# Mutating a minibinder against a Micromonospora redoxin family protein

The target is a redoxin family protein from Micromonospora.

Target sequence: MARQIPPIDVQRWVNSPPLTPDALHGRVVLVDIWEYTCINWIRTAPYVKAWHRDYTDLGLTVVGVHAPEFEFGRHAENIDRAIRDHGLTYPIALDNNFTFWRALGNDAWPAKYLFDADGRFVDRWVGEGDYERVESEIRRLLGDQGAGHAAAAGQPRGVGVRHDGGAQLRRHHAGDLPRRRPGGAGLVQRGR

Starting minibinder: MEEIFKELESHYKNQTKNEKYTLKKEKEENLRKMIFSFPDEELFVEVEKKGKKNLVSIYLEEK

In silico complex, binder last:
């Protein structure tokens, strides 16, 4: 996994023009692999939104990459409504063909991938939780870019929802045997 | 619409099988709704038939 961020090669973008490698260069990038029916993602969304709000002007780019679990999740009307209903304002790439998903080697929702300003992979987190670690790494990378940047703190306040570290394995890759990480009790049982 | 609604019910029951909740359902001509009510939040699931399409909306609200 000592990798550069792959091109986000998708057919449709929301909230931005297509983000090329050149557009991302020089910025810390947090990729949020999400699916709008996933309750684990819904529970993580306030934290991702807060990081977008608080760190974009300091050099963070959040990119939501939607990969559908269900056929109806491929339909633009459903995704556009979900984006509005959840108040997502960061760039969104619609990965209906799982092209970027496969390029990352991802196997679950939600998943966060962090890349430094040179596009190098730093770390990843699967499922809900780990928010303090994610934010700490974001801040570290932003500090490495510019020593003159004062700390910006931005954790969601007033969100009293308690979440476990659940994650959802992709069901559409029946021939794949993803490496299971049982952080989300009661997740899909893959009998392979 | 009915197939999607049943698939979503199974999906959320599986995702939340280790959580305590109550489940309420409402049915109208072109609309199916379910609400999973957890101790601190509610999950709203709506499937609306619009012509040949199904609009599927999911949102979570804190109690």
């Amino acid at each position: 996994m000592a990798r550069q961020i792959p091109p986000i090669d998708v057919q449709r973008w929301v909230n931005s023009p297509p983000l090329t490698p050149d557009a991302l260069h020089g910025r810390v990038v947090l990729v949020d692999i999400w699916e709008y029916t996933c309750i684990n993602w819904i529970r993580t969304a306030p934290y991702v939104k807060a990081w977008h709000r608080d760190y974009t002007d300091l050099g963070l780019t959040v990119v939501g990459v939607h990969a559908p679990e269900f056929e109806f999740g491929r339909h633009a009307e459903n995704i556009d409504r979900a984006i509005r209903d959840h108040g997502l304002t960061y760039p969104i790439a619609l990965d209906n063909n799982f092209t970027f998903w496969r390029a990352l080697g991802n196997d679950a929702w939600p998943a966060k991938y962090l890349f430094d300003a040179d596009g190098r992979f730093v770390d990843r987190w699967v499922g809900e939780g780990d928010y303090e670690r994610v934010e700490s790494e974001i801040r570290r990378l932003l500090g490495d870019q510019g020593a003159g940047h004062a700390a910006a703190a931005g954790q969601p306040r007033g969100v009293g929802v308690r979440h476990d570290g659940g994650a959802q394995l992709r069901r559409h890759h029946a021939g794949d045997l993803p490496r299971r990480r049982p952080g989300g009790a009661g997740l899909v049982q893959r009998g392979r | 619409m009915e197939e999607i609604f049943k698939e979503l019910e199974s999906h959320y029951k599986n995702q939340t099988k280790n959580e305590k909740y109550t489940l309420k359902k409402e049915k109208e001509e072109n609309l199916r709704k379910m609400i999973f009510s957890f101790p601190d939040e509610e999950l709203f699931v709506e499937v609306e038939k619009k012509g040949k399409k199904n609009l599927v909306s999911i949102y979570l609200e804190e109690k």

All structures and changes in binding described here are computational predictions, not laboratory measurements.

## L8V and N14L

Problem: The starting design is the first reference. How do L8V and N14L, both in its first helix, fare?

Solution: The pair is computed to be unfavorable. Binder Leu8 lies against target Phe70 and Phe72, whereas the shorter valine reaches only Phe72. Binder Leu14 gains contact with target Leu177, while binder Ile58 loses its backbone hydrogen bond to target His86. Poorer coverage of the aromatic rings may matter, but neither mutation is isolated.

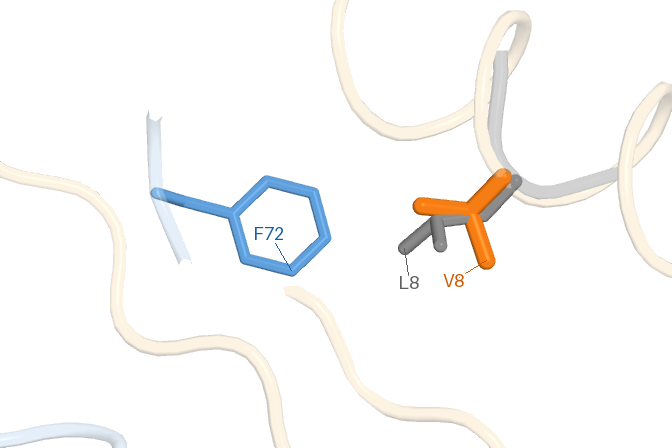
L8V beside target Phe72, with the old binder overlaid on the new pose, the old side chain gray, the new one orange and target residues blue. Only one of the repeated predictions is pictured each time, with dashes for its possible hydrogen bonds; the text goes by what most predictions agree on, which may be fewer bonds.

## V56A

Problem: What does V56A do in the binder's fourth strand?

Solution: It is predicted to diminish binding. Alanine keeps the backbone hydrogen bonds to target Tyr36 and Asn78 and still touches Phe72. However, the binder shifts, and its Leu8 trades target Phe70 for Thr37. Valine's extra bulk may help seat the binder.

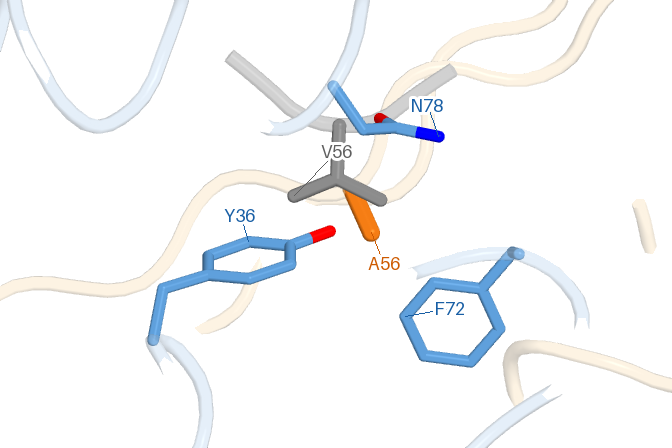
V56A with target Tyr36, Phe72 and Asn78.

## N54Q

Problem: N54Q lengthens an amide side chain in the same strand. What follows?

Solution: The mutant scores below the reference. Binder Asn54 makes a backbone hydrogen bond to target Asn78, which glutamine only grazes, and binder Leu55 also loses its packing there. The side chain probably influences how the strand sits.

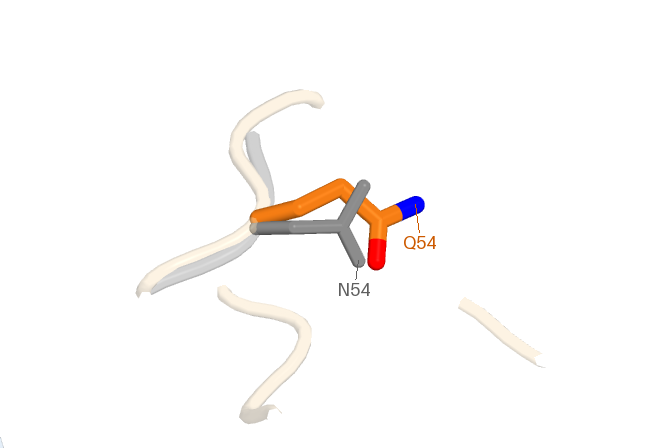
N54Q, with no target residue near enough to be drawn.

## N54S and L55M

Problem: How do the neighboring fourth-strand mutations N54S and L55M perform together?

Solution: They are strongly disfavored by the calculation. Serine loses the backbone hydrogen bond to target Asn78. Methionine keeps leucine's contacts with target Glu77 and Arg81, but not Asn78. Binder Val56 also loses its backbone bond to target Tyr36, suggesting that the pair loosens the strand's attachment.

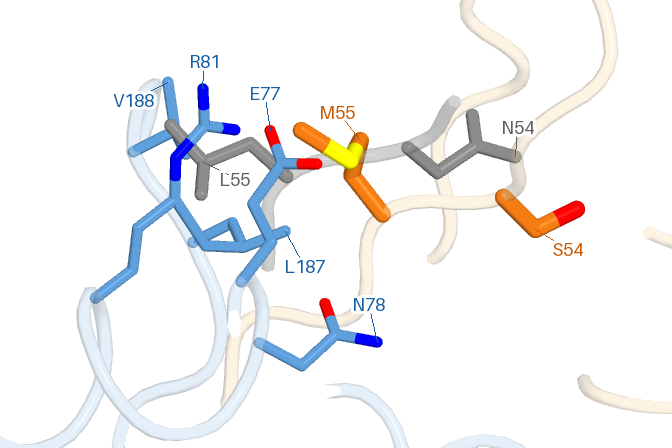
N54S and L55M with target Glu77, Asn78, Arg81, Leu187 and Val188.

## E19S and N54W

Problem: What happens when E19S, in a binder loop, accompanies N54W in the fourth strand?

Solution: The combination is predicted to be harmful. Tryptophan preserves the backbone bond to target Asn78, but neutral serine cannot replace glutamate's salt bridge to target Arg43. Binder Phe38 also leaves target Ile39, and binder Ser57 loses its hydrogen bond to target Arg81. Any of these losses could contribute.

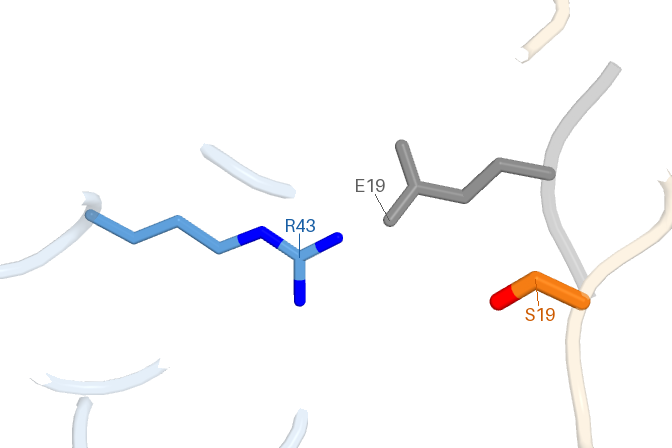
E19S with target Arg43.

## H11L and Q15V

Problem: H11L and Q15V make the binder's first helix more hydrophobic. Does that matter?

Solution: The pair is predicted to be harmless but brings no gain, so the reference stays. Leucine rests on target Phe70 as histidine does, while valine only brushes target Ile39, against which glutamine packs. Neither polar side chain appears essential here.

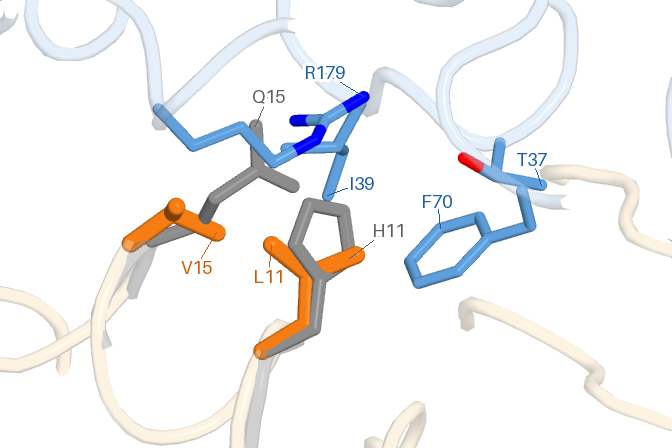
H11L and Q15V with target Thr37, Ile39, Phe70 and Arg179, the old binder overlaid on the new pose.

## I4T

Problem: I4T puts a smaller, more polar residue early in the first helix. How does it compare?

Solution: It is computed to be favorable, and this mutant becomes the reference. Threonine, beta-branched like isoleucine, still sits against target Phe72. The binder shifts and its Ile58 loses the backbone bond to target His86, so the contacts do not explain the gain.

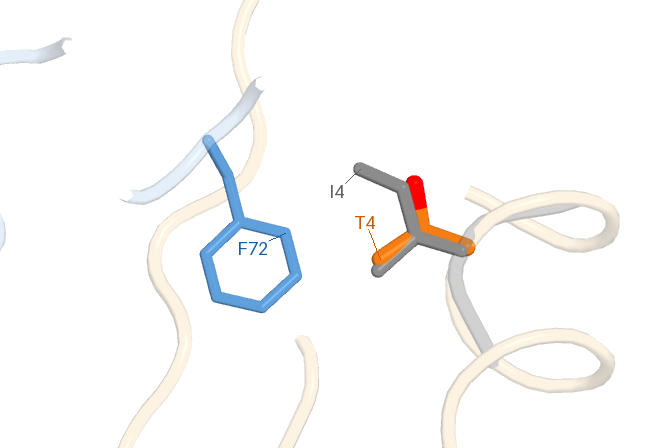
I4T beside target Phe72, with the old binder superimposed on the new pose.

## L43V

Problem: With Thr4 in place, what does L43V do in the binder's third strand?

Solution: It is predicted to diminish binding sharply. Both side chains touch target Ile39, but valine is shorter and the pose moves. Leucine's reach may allow this hydrophobic contact without displacing the binder, although the contacts alone do not account for so large a drop.

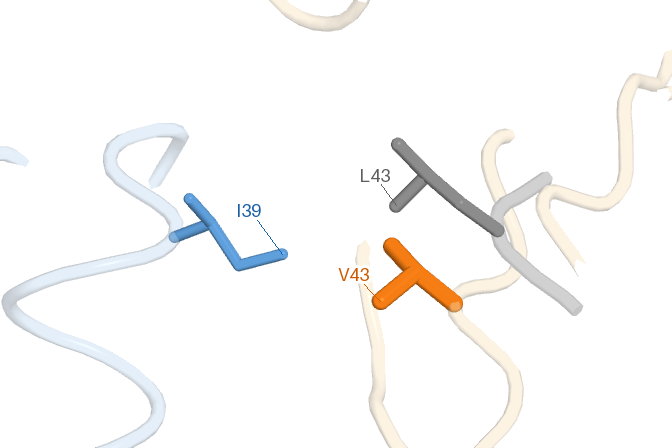
L43V with target Ile39.

## E7K and L8D

Problem: In the first helix, E7K reverses a charge and L8D introduces one. What is the result?

Solution: The mutant scores far below the reference. Binder positions 7 and 8 still meet target Phe70 and Phe72, respectively. Pressing aspartate against a nonpolar ring plausibly strips water from its charge without compensation, though the lysine may share responsibility.

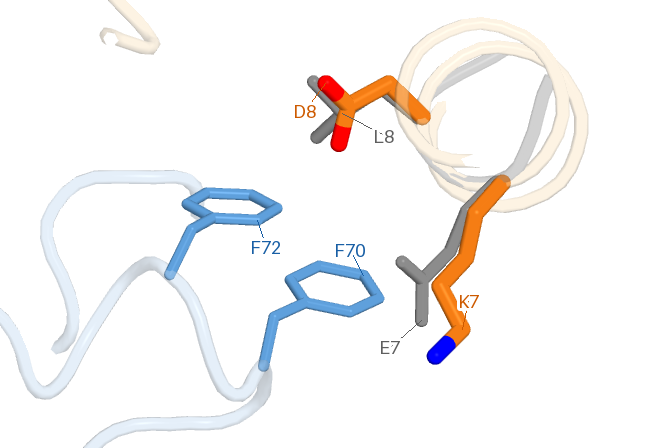
E7K and L8D with target Phe70 and Phe72, the old binder overlaid on the new pose.

## N18Y and L55Y

Problem: How do two tyrosines fare, N18Y in a loop and L55Y in the fourth strand?

Solution: They are disfavored by the calculation. Binder position 18 loses a faint contact with target Asp176. Binder Leu55 only skims target Glu77, Asn78 and Arg81 in this reference, while tyrosine settles against Arg81. Binder Gln15, however, loses its packing against target Ile39, which may outweigh the new contact.

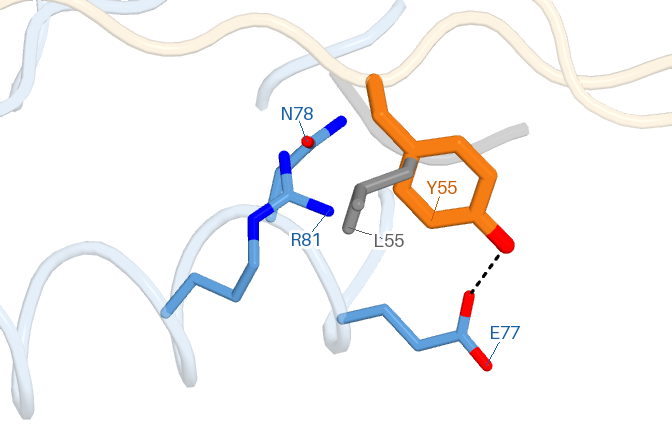
L55Y with target Glu77, Asn78 and Arg81.

## S57F and Y59L

Problem: S57F adds an aromatic ring to the fourth strand and Y59L removes one. What is the net effect?

Solution: The pair is predicted to boost binding and joins I4T in the reference. Phenylalanine replaces serine's hydrogen bond to target Arg81 with packing, plausibly because a ring suits arginine's flat guanidinium group and aliphatic stem. Position 59 gives up light contacts with target Arg81 and Asp85. Binder Leu55 gains packing against target Glu77, while binder Ile58 loses it against target Ile42. Neither mutation can be credited alone.

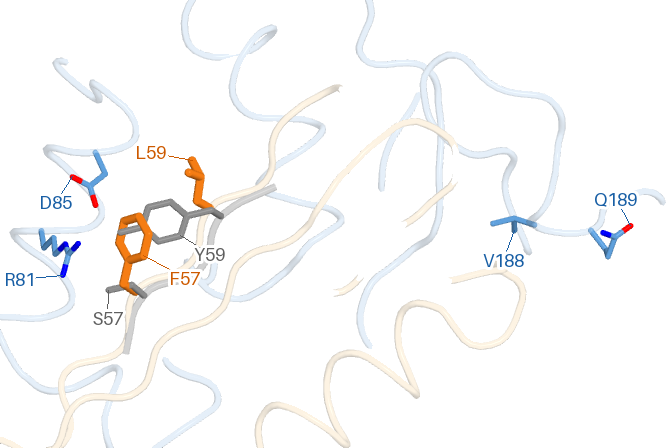
S57F and Y59L with target Arg81, Asp85, Val188 and Gln189.

## T4I and E41K

Problem: What if T4I restores the first helix's isoleucine while E41K reverses a third-strand charge?

Solution: This is computed to be highly unfavorable. Position 4 keeps touching target Phe72. Binder Glu41 forms a salt bridge with target Arg43, whereas lysine puts a like charge beside it, and binder Glu19 loses its own bridge to that arginine. Repulsion is a likely cause, perhaps compounded by undoing I4T.

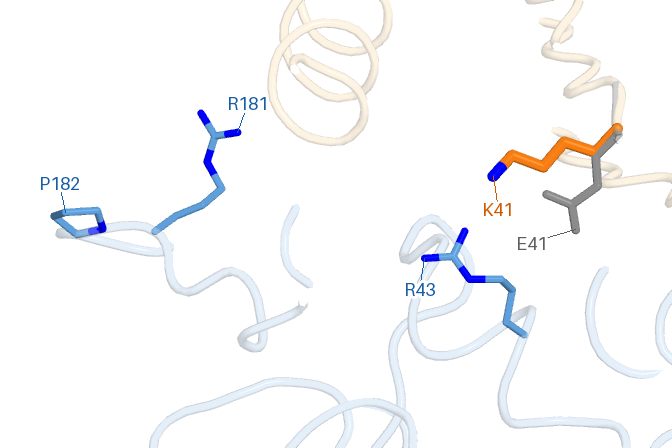
E41K with target Arg43, Arg181 and Pro182.

## T16F and N54D

Problem: How does T16F in the first helix combine with N54D in the fourth strand?

Solution: The pair is predicted to be helpful, and both mutations enter the reference. Phenylalanine, like threonine, only grazes target Ile39, and aspartate retains the backbone bond to target Asn78. Binder Leu8 regains target Phe70, while binder His11 loses hydrogen bonds, and Tyr12 packing, with target Thr37. Renewed coverage of Phe70 may help, but each mutation's share is unknown.

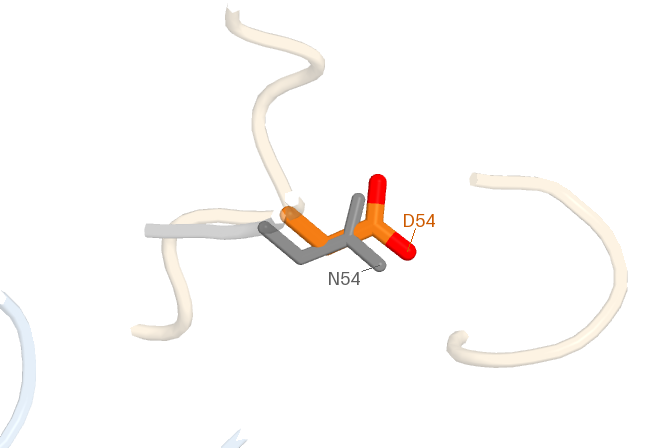
N54D, with no target residue close enough to show.

## H11F and D40N

Problem: What comes of H11F in the first helix together with D40N in a loop?

Solution: The mutant scores far below the reference. Phenylalanine keeps histidine's contact with target Phe70 and adds Glu69, while binder position 40 has no stable target contact either way. The contacts offer no clear explanation, though a nonpolar ring beside a carboxylate, or the lost loop charge, could be costly.

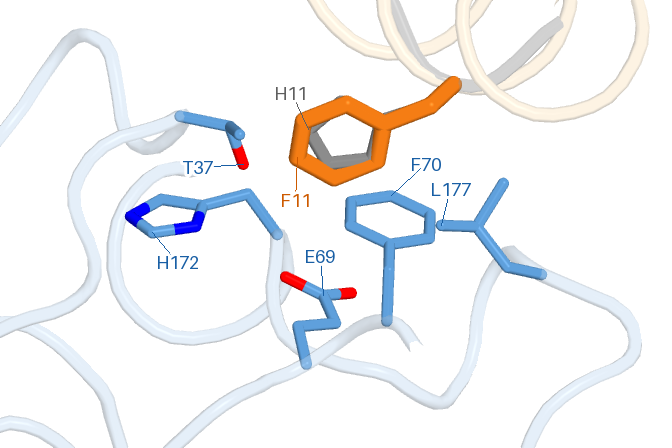
H11F with target Thr37, Glu69, Phe70, His172 and Leu177, the old binder overlaid on the new pose.

## F16Y

Problem: F16Y adds a hydroxyl to a first-helix ring. How does the design respond?

Solution: It scores about level with the reference, which keeps Phe16. Tyrosine lies against target Arg179 in place of phenylalanine's glancing contact with Ile39, for no computed benefit.

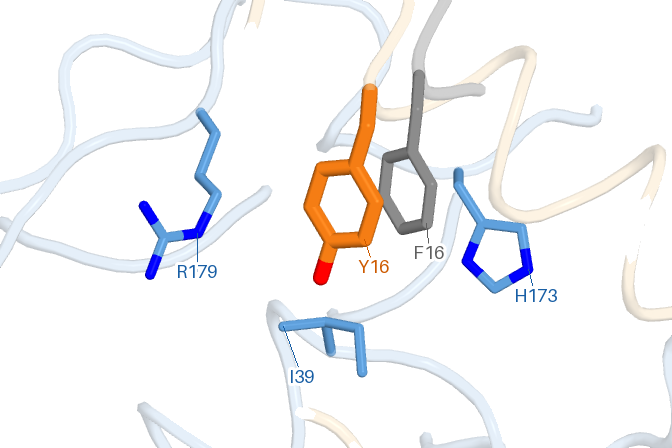
F16Y with target Ile39, His173 and Arg179.

## L43A and L55F

Problem: How do L43A in the third strand and L55F in the fourth fare?

Solution: They are predicted to be very harmful. Alanine no longer reaches target Ile39, while phenylalanine packs against target Glu77, which leucine only brushes. Binder Ile58 loses target Tyr36, and binder Leu60 gains target Arg43. Given the L43V result, shortening position 43 is the likelier cause.

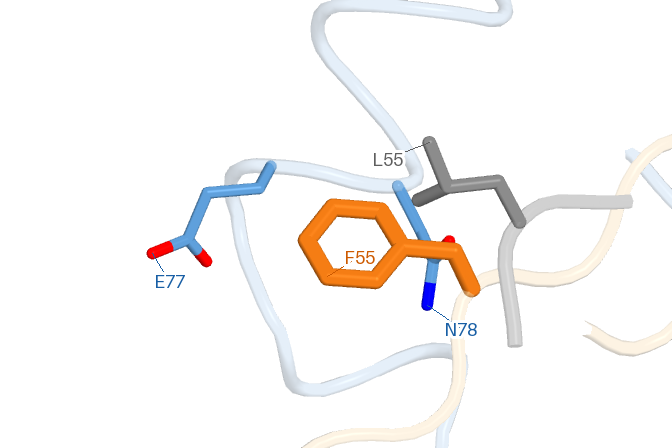
L55F with target Glu77 and Asn78.

## The resulting design

The best design carries I4T, T16F, N54D, S57F and Y59L. It scores far above the start, and its interface is predicted with confidence.

Final sequence: MEETFKELESHYKNQFKNEKYTLKKEKEENLRKMIFSFPDEELFVEVEKKGKKDLVFILLEEK

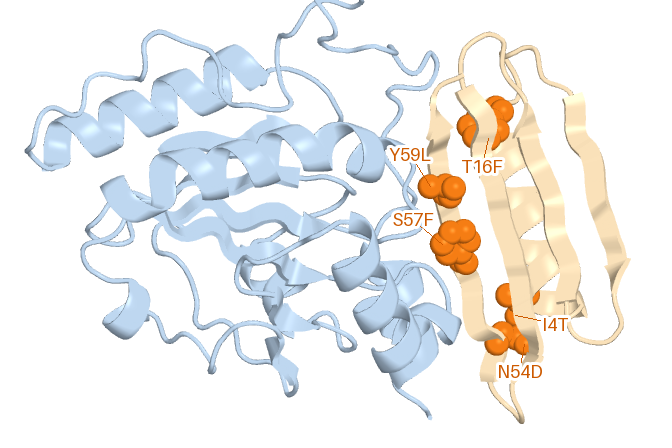
The whole final complex, with the target pale blue, the binder pale orange and side chains that differ from the start as orange spheres.

## What this target wants from a binder

The predictions favor a helix covering target Phe70 and Phe72 through binder positions 4, 7, 8 and 11. Threonine is preferred to isoleucine at 4, and paired mutants point to leucine at 8 and histidine or leucine at 11.

They also favor a strand held by backbone hydrogen bonds from binder Asp54 and Val56 to target Asn78, and from Val56 to target Tyr36. Further along, binder Phe57 meets target Arg81, Ile58 meets target Tyr36 and Thr37, and Leu60 meets target Ile42. The support for Asp54 and Phe57 comes only from paired mutations.

On the third strand, the calculation prefers leucine's full length at 43, against target Ile39, and an acidic residue at 41, facing target Arg43. It disfavors shortening binder Leu43 or Val56 and placing glutamine at 54. Paired mutants also suggest avoiding a positive charge at 41, a negative charge at 8 and phenylalanine at 11.